Side-chain recognition of Escherichia coli MioC by a helical minibinder

A leucine on a loop of MioC, a flavodoxin-like protein of Escherichia coli, was the landmark of this binding site, with side chains from both helices of a 77-residue minibinder gathered around it. Beside it lay a target helix bearing glycines, glutamates and a tyrosine.

Target sequence: ADITLISGSTLGGAEYVAEHLAEKLEEAGFTTETLHGPLLEDLPASGIWLVISSTHGAGDIPDNLSPFYEALQEQKPDLSAVRFGAIGIGSREYDTFCGAIDKLEAELKNSGAKQTGETLKINILDHDIPEDPAEEWLGSWVNLLK

Starting binder: SEKERLEKMLEIIPEIENKAYNIYLGLLSLVKMVKGKDGPIARNIRAIYRSVMHSDMPLEAQLGHLEYLIEKEIAKQ

Co-folded model of the target and the binder:
Amino acid sequence: ADITLISGSTLGGAEYVAEHLAEKLEEAGFTTETLHGPLLEDLPASGIWLVISSTHGAGDIPDNLSPFYEALQEQKPDLSAVRFGAIGIGSREYDTFCGAIDKLEAELKNSGAKQTGETLKINILDHDIPEDPAEEWLGSWVNLLK
Amino acid sequence: SEKERLEKMLEIIPEIENKAYNIYLGLLSLVKMVKGKDGPIARNIRAIYRSVMHSDMPLEAQLGHLEYLIEKEIAKQ
């Protein structure tokens, strides 16, 4: 696939956004593979990743992405052939807004992956329709992939 | 004891979260079965999916905060 979407959350919110964005990417002519809570070994070692994560508790990685995060820390794979985008979903009511995507981003960079564009952080308190800001960001983000 | 009561709450919350995630998976399955289709069934399925997921995003944050509060209270016991 042209773009691999990696998503994780506790209640399915990040996965919902990922499915929406995958549909928009395919409408734009990209091939996609959308993975919910994948393991590191399930992922291609090159190409384009779009990582979408909510935040669990006080800034923690959701349970379904914890093995992936821990594998990044433990294995330190060579991801220098990977470019990635990052989307966090959280609430500003709490101390560590979108802490999970920050942790994932840091570990991806530690493994050599190159971030394309800026991290999008969606505050669920601001949006009745959270996939709308994600879709708007995606339009700009795909232009940076060239 | 109060500690035992709080610990039981912490056991229940993940069960709620797992059931909510399974609701998402079921709704996603229905949405995929009507991909590209029109009509009242398809529109209803997509409306339910959207409505549930829009509620789930704030609920995830609220349950996470509840777990934090319970953990803090256990530490005081």

All structures were computed, and each effect on binding was inferred from how the modelled interface was rated, with nothing measured.

In the starting model, binder residues Glu17, Ala20 and Tyr21 of the first helix and Asp56, Leu59 and Glu60 of the second surrounded that leucine, target Leu11. Binder Tyr24, Tyr49, Met53, His54 and Met57 met target Tyr16, while binder Ala61 and His65 reached target Tyr94. Each mutant was made from the best design up to that point, called the parent.

(1) The substitution Tyr24→Phe, in the first helix, gave a mutant expected to be a stronger binder. Both rings lay against target Gly12, Glu15, Tyr16 and His36, and elsewhere binder Met57 exchanged target Tyr16 for Ile89. The tyrosine hydroxyl had made no hydrogen bond to the target, so its removal may have spared the cost of partly burying a polar group while preserving the aromatic packing. This mutant became the parent.

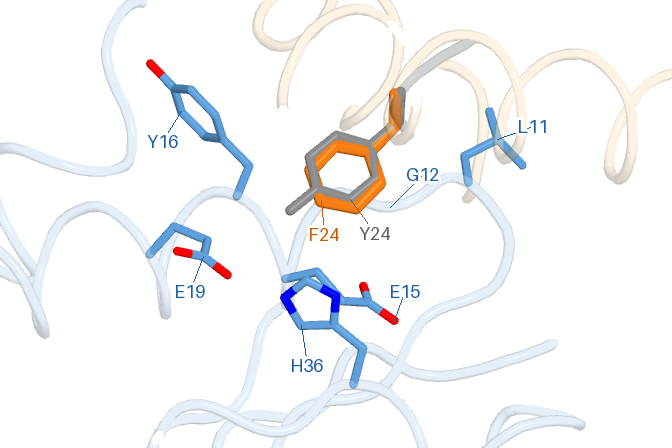
Tyr24→Phe, with the old side chain in gray, the new in orange, and target residues including Gly12, Glu15, Tyr16 and His36 in blue. Each close-up shows one of several predicted models, with close polar atoms joined by dashes; a bond that most other predictions lack is treated as absent in the text.

(2) Asp56→Phe and Met57→Ile, neighbors in the second helix, were together predicted to strengthen binding. Phe56 rested on target Leu11 as the aspartate had, but offered a nonpolar face in place of a charge, plausibly a better match for a leucine. Ile57 kept the methionine's contacts with target Gly13, Ile124 and Pro130 but not Ile89, and binder Pro58 left target Ile124. The pairing did not reveal how much each substitution contributed, and both were carried forward.

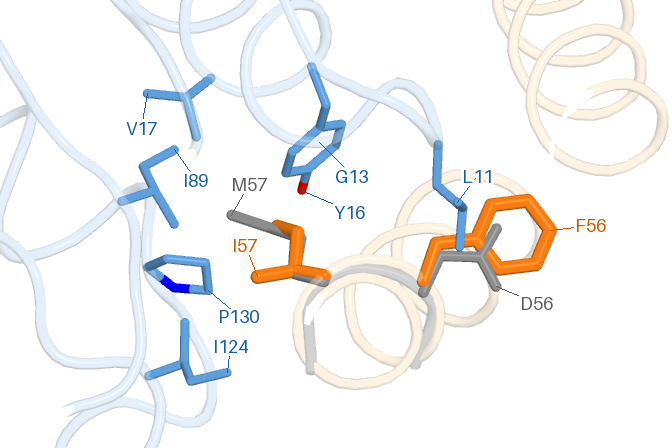
Asp56→Phe and Met57→Ile beside target Leu11, Gly13, Ile89, Ile124 and Pro130.

(3) With Glu60→Asn, in the second helix, the binder was expected to be about as strong as the parent. The glutamate had lain along target Ser9, Thr10 and Leu11, hydrogen-bonding to the backbone of the latter two and to the side chains of Thr10 and Ser54. The shorter, neutral asparagine touched Leu11 and bonded to the backbone of target Thr55. The contacts did not explain why losing the network cost so little. The parent was retained.

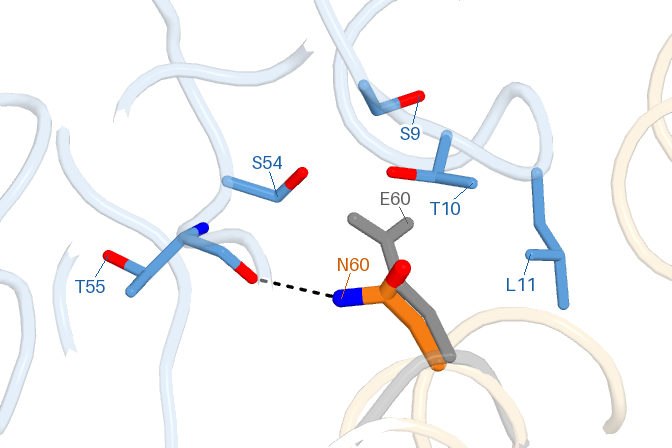
Glu60→Asn among target Ser9, Thr10, Leu11, Ser54 and Thr55.

(4) Combining Phe24→Leu with Ala61→Leu produced what was expected to be a far weaker binder. Leu24 only grazed target Leu11 and Gly12, giving up the ring's broad contact, and binder Glu17 and Tyr21 lost their hold on Leu11. In the second helix, Leu61 reached target Gly90 and Ile124, where alanine had made little contact. The loosening of the first helix suggested that a flat ring at position 24 helped to seat it, although Leu61 could have shared the blame. Neither substitution was kept.

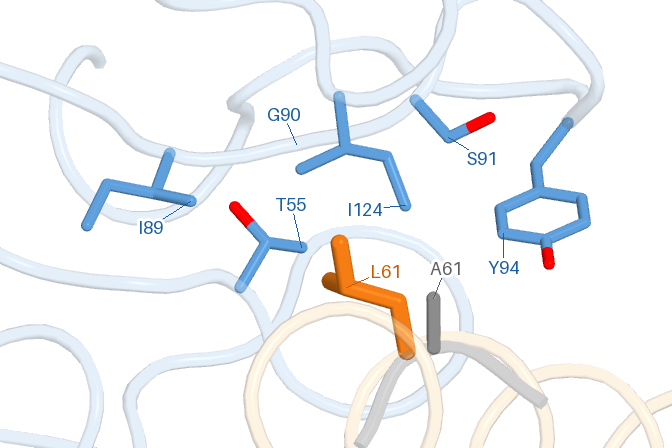
Ala61→Leu near target Ile89, Gly90, Ser91, Tyr94 and Ile124.

(5) The mutant bearing Phe24→Arg, Ile57→Ala and Gln62→Arg was predicted to bind much more weakly. Arg24 formed a salt bridge with target Glu19 but retained only Gly12 of the ring's partners. Ala57 held target Ile124 while losing Gly13 and Pro130, and Arg62 met target Leu125, whereas the glutamine had skimmed Tyr94. Binder Ala20 and Tyr21 also came away from target Leu11. New polar contacts apparently could not repay so much lost packing, and the parent stood.

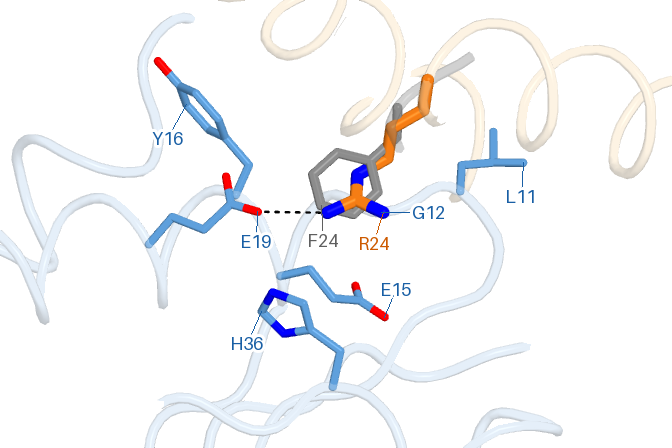
Phe24→Arg with target Gly12, Glu15, Tyr16, Glu19 and His36.

(6) Asn18→Glu, Ile57→Met and Ala61→Val left the expected binding essentially unchanged. Position 18, in the first helix, had no consistent contact with the target in either form. Met57 added target Val17 and Ile89 to the isoleucine's partners, and Val61 settled against target Ser91, Tyr94 and Ile124, which alanine had scarcely reached. This region seemed to have room for more nonpolar bulk, but the added contact brought no net gain, and the substitutions were dropped.

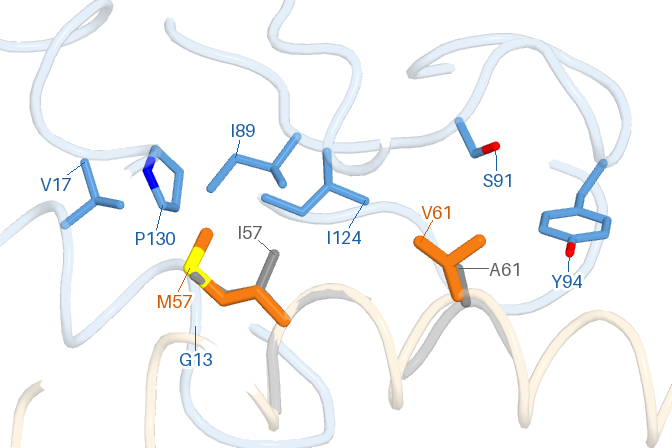
Ile57→Met and Ala61→Val with target Gly13, Val17, Ile89, Ser91, Tyr94, Ile124 and Pro130.

(7) Leu28→Ser, Met53→Phe and Glu60→His yielded a mutant expected to be a far weaker binder. In the parent, Leu28 had leaned on target Glu19, Met53 had covered target Gly12 and Tyr16, and Glu60 had hydrogen-bonded to the loop around target Thr10. The mutant could not be placed reliably on the target, so no new contacts could be read. Rigid rings may have fitted poorly where flexible chains had been, but no single substitution could be blamed. All were discarded.

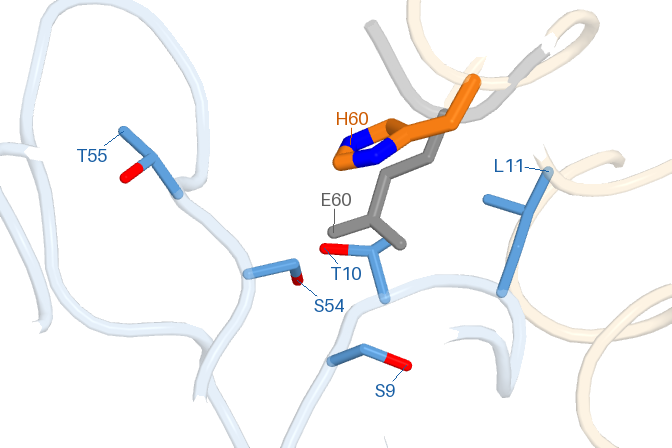
Glu60→His shown with target Ser9, Thr10, Leu11, Ser54 and Thr55.

(8) After Ser1→Gly, Ala61→Phe and Tyr68→Asn, the design was expected to be a slightly stronger binder. Positions 1 and 68 made no lasting contact with the target before or after. Phe61 spread across target Ile89, Gly90, Ser91, Tyr94 and Ile124, a surface that alanine had left mostly uncovered, while binder Glu60 lost its bond to the backbone of target Leu11. The new ring was the likeliest source of the small gain, though it was not tested alone. All three substitutions passed into the parent.

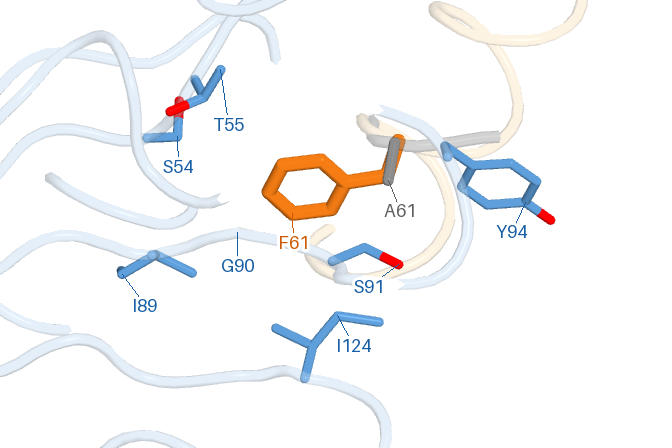
Ala61→Phe near target Ile89, Gly90, Ser91, Tyr94 and Ile124.

(9) Phe56→Asp, which restored the starting residue, weakened predicted binding. Either side chain touched target Leu11, and the only new contact was between binder Arg50 and target Tyr16. This single substitution isolated the value of Phe56, which was retained. Its advantage probably lay in the kind of contact, since a ring can shield a leucine from water, whereas a carboxylate gives up hydration there for little return.

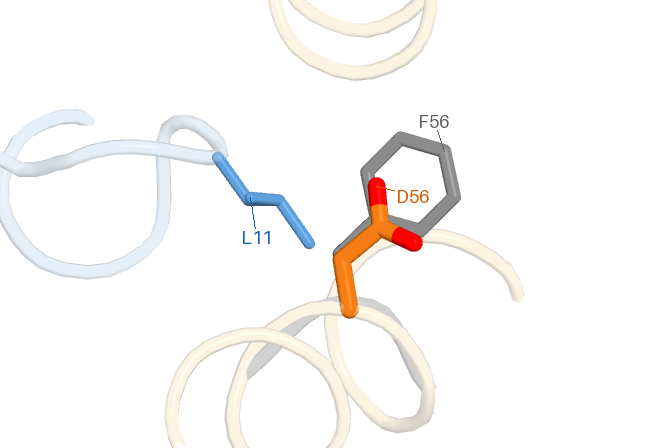
Phe56→Asp beside target Leu11.

(10) Glu17→Lys, Phe24→Tyr and Ile57→Leu together were expected to make a weaker binder. Lys17 lay on target Thr10 and Leu11 just as the glutamate had. Tyr24 kept the ring's partners and added hydrogen bonds to target His36 and the backbone of Glu15. Leu57 traded target Ile124 for Ile89, and binder Phe61 lost target Tyr94. The result agreed with the earlier preference for phenylalanine at position 24, although the charge reversal or the altered branching at 57 might also have contributed. The parent was unchanged.

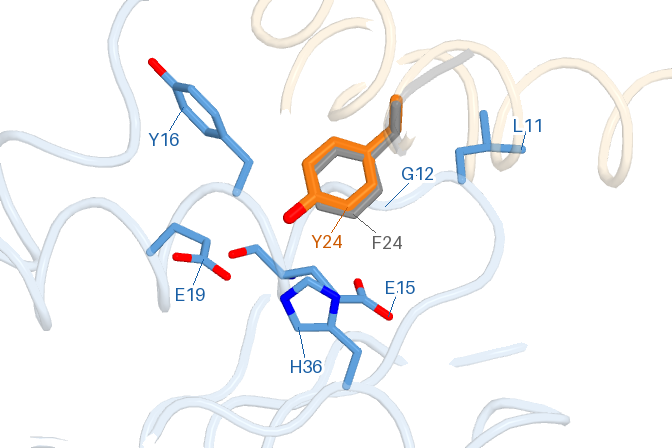
Phe24→Tyr with target Gly12, Glu15, Tyr16 and His36.

(11) Met53→Ile, in the second helix, was expected to give neither a stronger nor a weaker binder. Isoleucine preserved the contacts with target Gly12 and Tyr16 and added Gly13. Other contacts shifted in both directions: binder Arg50 gained target Tyr16 as binder His54 stopped resting on it, and a salt bridge from binder Lys35 to target Glu26 disappeared. Either aliphatic chain seemed adequate for this surface, and methionine stayed.

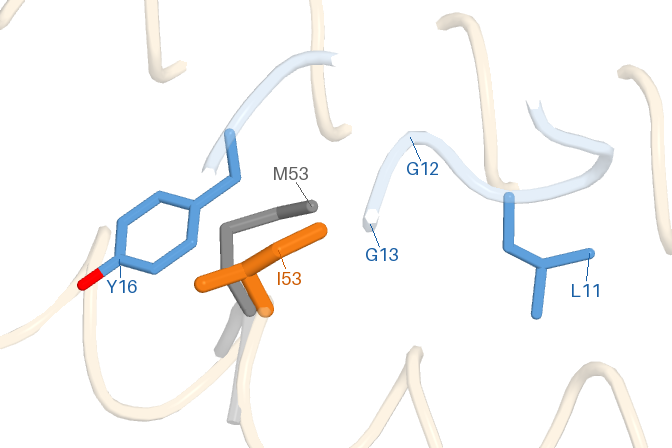
Met53→Ile beside target Leu11, Gly12, Gly13 and Tyr16.

(12) With Lys32→Asn, Phe56→Tyr and Phe61→Leu, a weaker binder was predicted. Asn32, short and uncharged, forfeited the salt bridge from the first helix to target Glu19. Tyr56 remained on target Leu11, while Leu61 kept target Gly90, Ser91 and Ile124 but fell short of Ile89 and Tyr94. Binder Lys35 also lost target Glu26. Poorer charge pairing and reduced nonpolar coverage were both plausible causes, and the mutant was set aside.

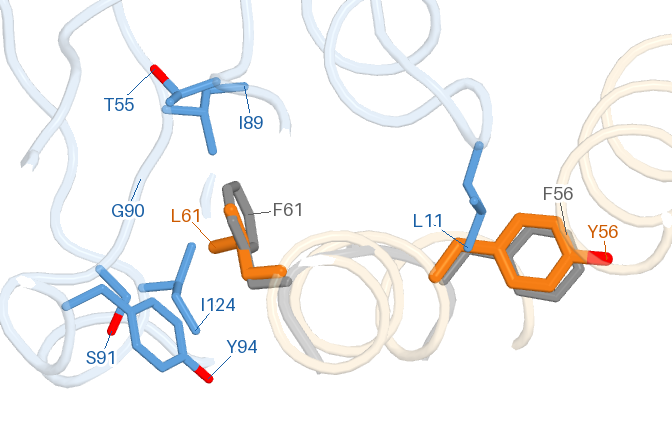
Phe56→Tyr and Phe61→Leu with target Leu11, Ile89, Gly90, Ser91, Tyr94 and Ile124.

(13) The pair Ile57→Tyr and Glu67→Gln lowered the expected binding strength. Position 67, in the second helix, merely brushed target His56 in both forms. Tyr57 retained target Ile124 and Pro130, gained Ile89 and bonded to the backbone of His127, but left Gly13. Binder Glu60 exchanged its bond to the target Thr10 side chain for one to the Leu11 backbone, and binder Phe61 lost target Tyr94. The large ring may have displaced its neighbors, and neither substitution was adopted.

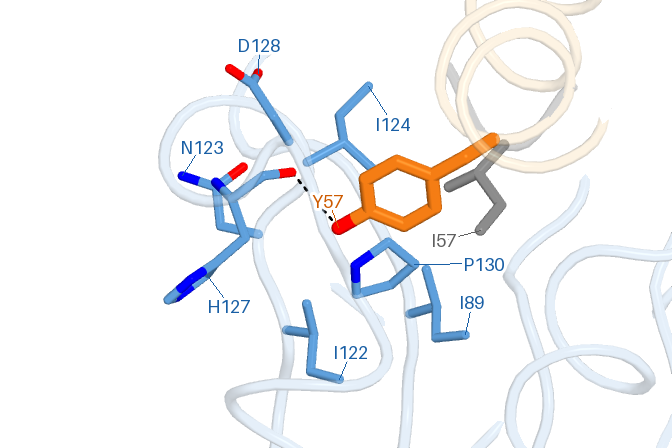
Ile57→Tyr among target Ile89, Ile124, His127 and Pro130.

(14) Phe24→His, Met53→Val and His54→Tyr gave a design expected to be a much weaker binder. The smaller, more polar His24 touched only target Gly12, and Val53 kept target Tyr16 but lost Gly12. Tyr54 reproduced the histidine's contacts, including hydrogen bonds to target Tyr16 and Glu131. The damage therefore seemed to come from thinner packing at positions 24 and 53, though the substitutions were not separated. The parent was kept.

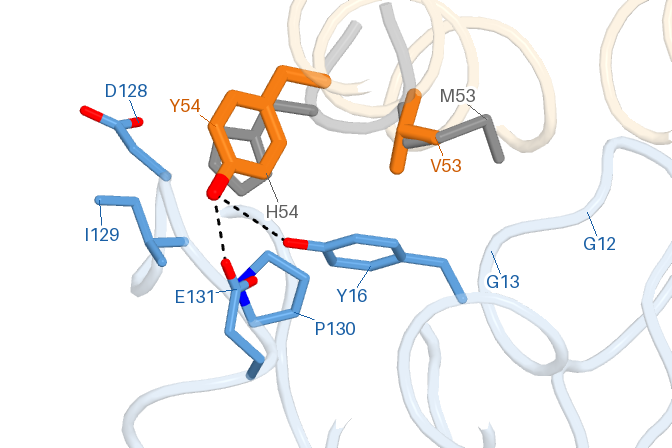
Met53→Val and His54→Tyr with target Gly12, Tyr16, Ile129 and Glu131.

The best design was mutant 8, expected to be a far stronger binder than the starting sequence. It carried Ser1→Gly, Tyr24→Phe, Asp56→Phe, Met57→Ile, Ala61→Phe and Tyr68→Asn.

Final binder: GEKERLEKMLEIIPEIENKAYNIFLGLLSLVKMVKGKDGPIARNIRAIYRSVMHSFIPLEFQLGHLENLIEKEIAKQ

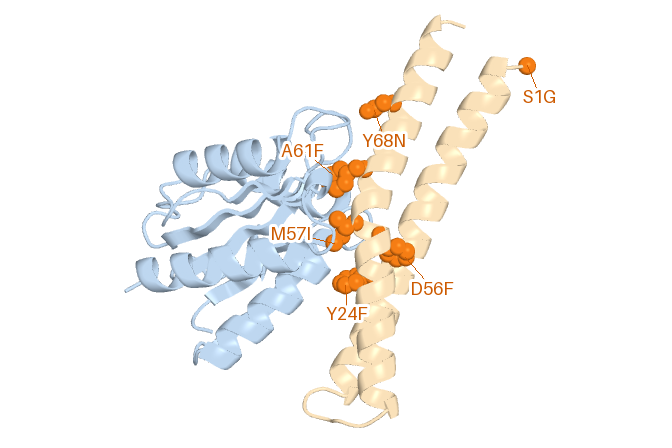
The final complex, with the target in pale blue, the binder in pale orange, and side chains that differ from the start as orange spheres.

Against MioC, the predictions favored nonpolar rings at three binder positions: Phe24 across target Gly12, Glu15, Tyr16 and His36, Phe56 on target Leu11 and, less certainly, Phe61 among target Ile89, Tyr94 and Ile124. Between them, methionine or isoleucine suited binder positions 53 and 57. The favored design also paired binder Lys32 and Lys35 with target Glu19 and Glu26 and made hydrogen bonds through binder Tyr21, His54 and Glu60, although asparagine served about as well at 60.

The predictions disfavored aspartate at 56 and a hydroxyl on the ring at 24. On the evidence of combined substitutions only, they also argued against leucine, arginine or histidine at 24, alanine or tyrosine at 57, leucine at 61 and removal of Lys32. In these models, a new hydrogen bond or salt bridge generally did not make up for lost nonpolar packing.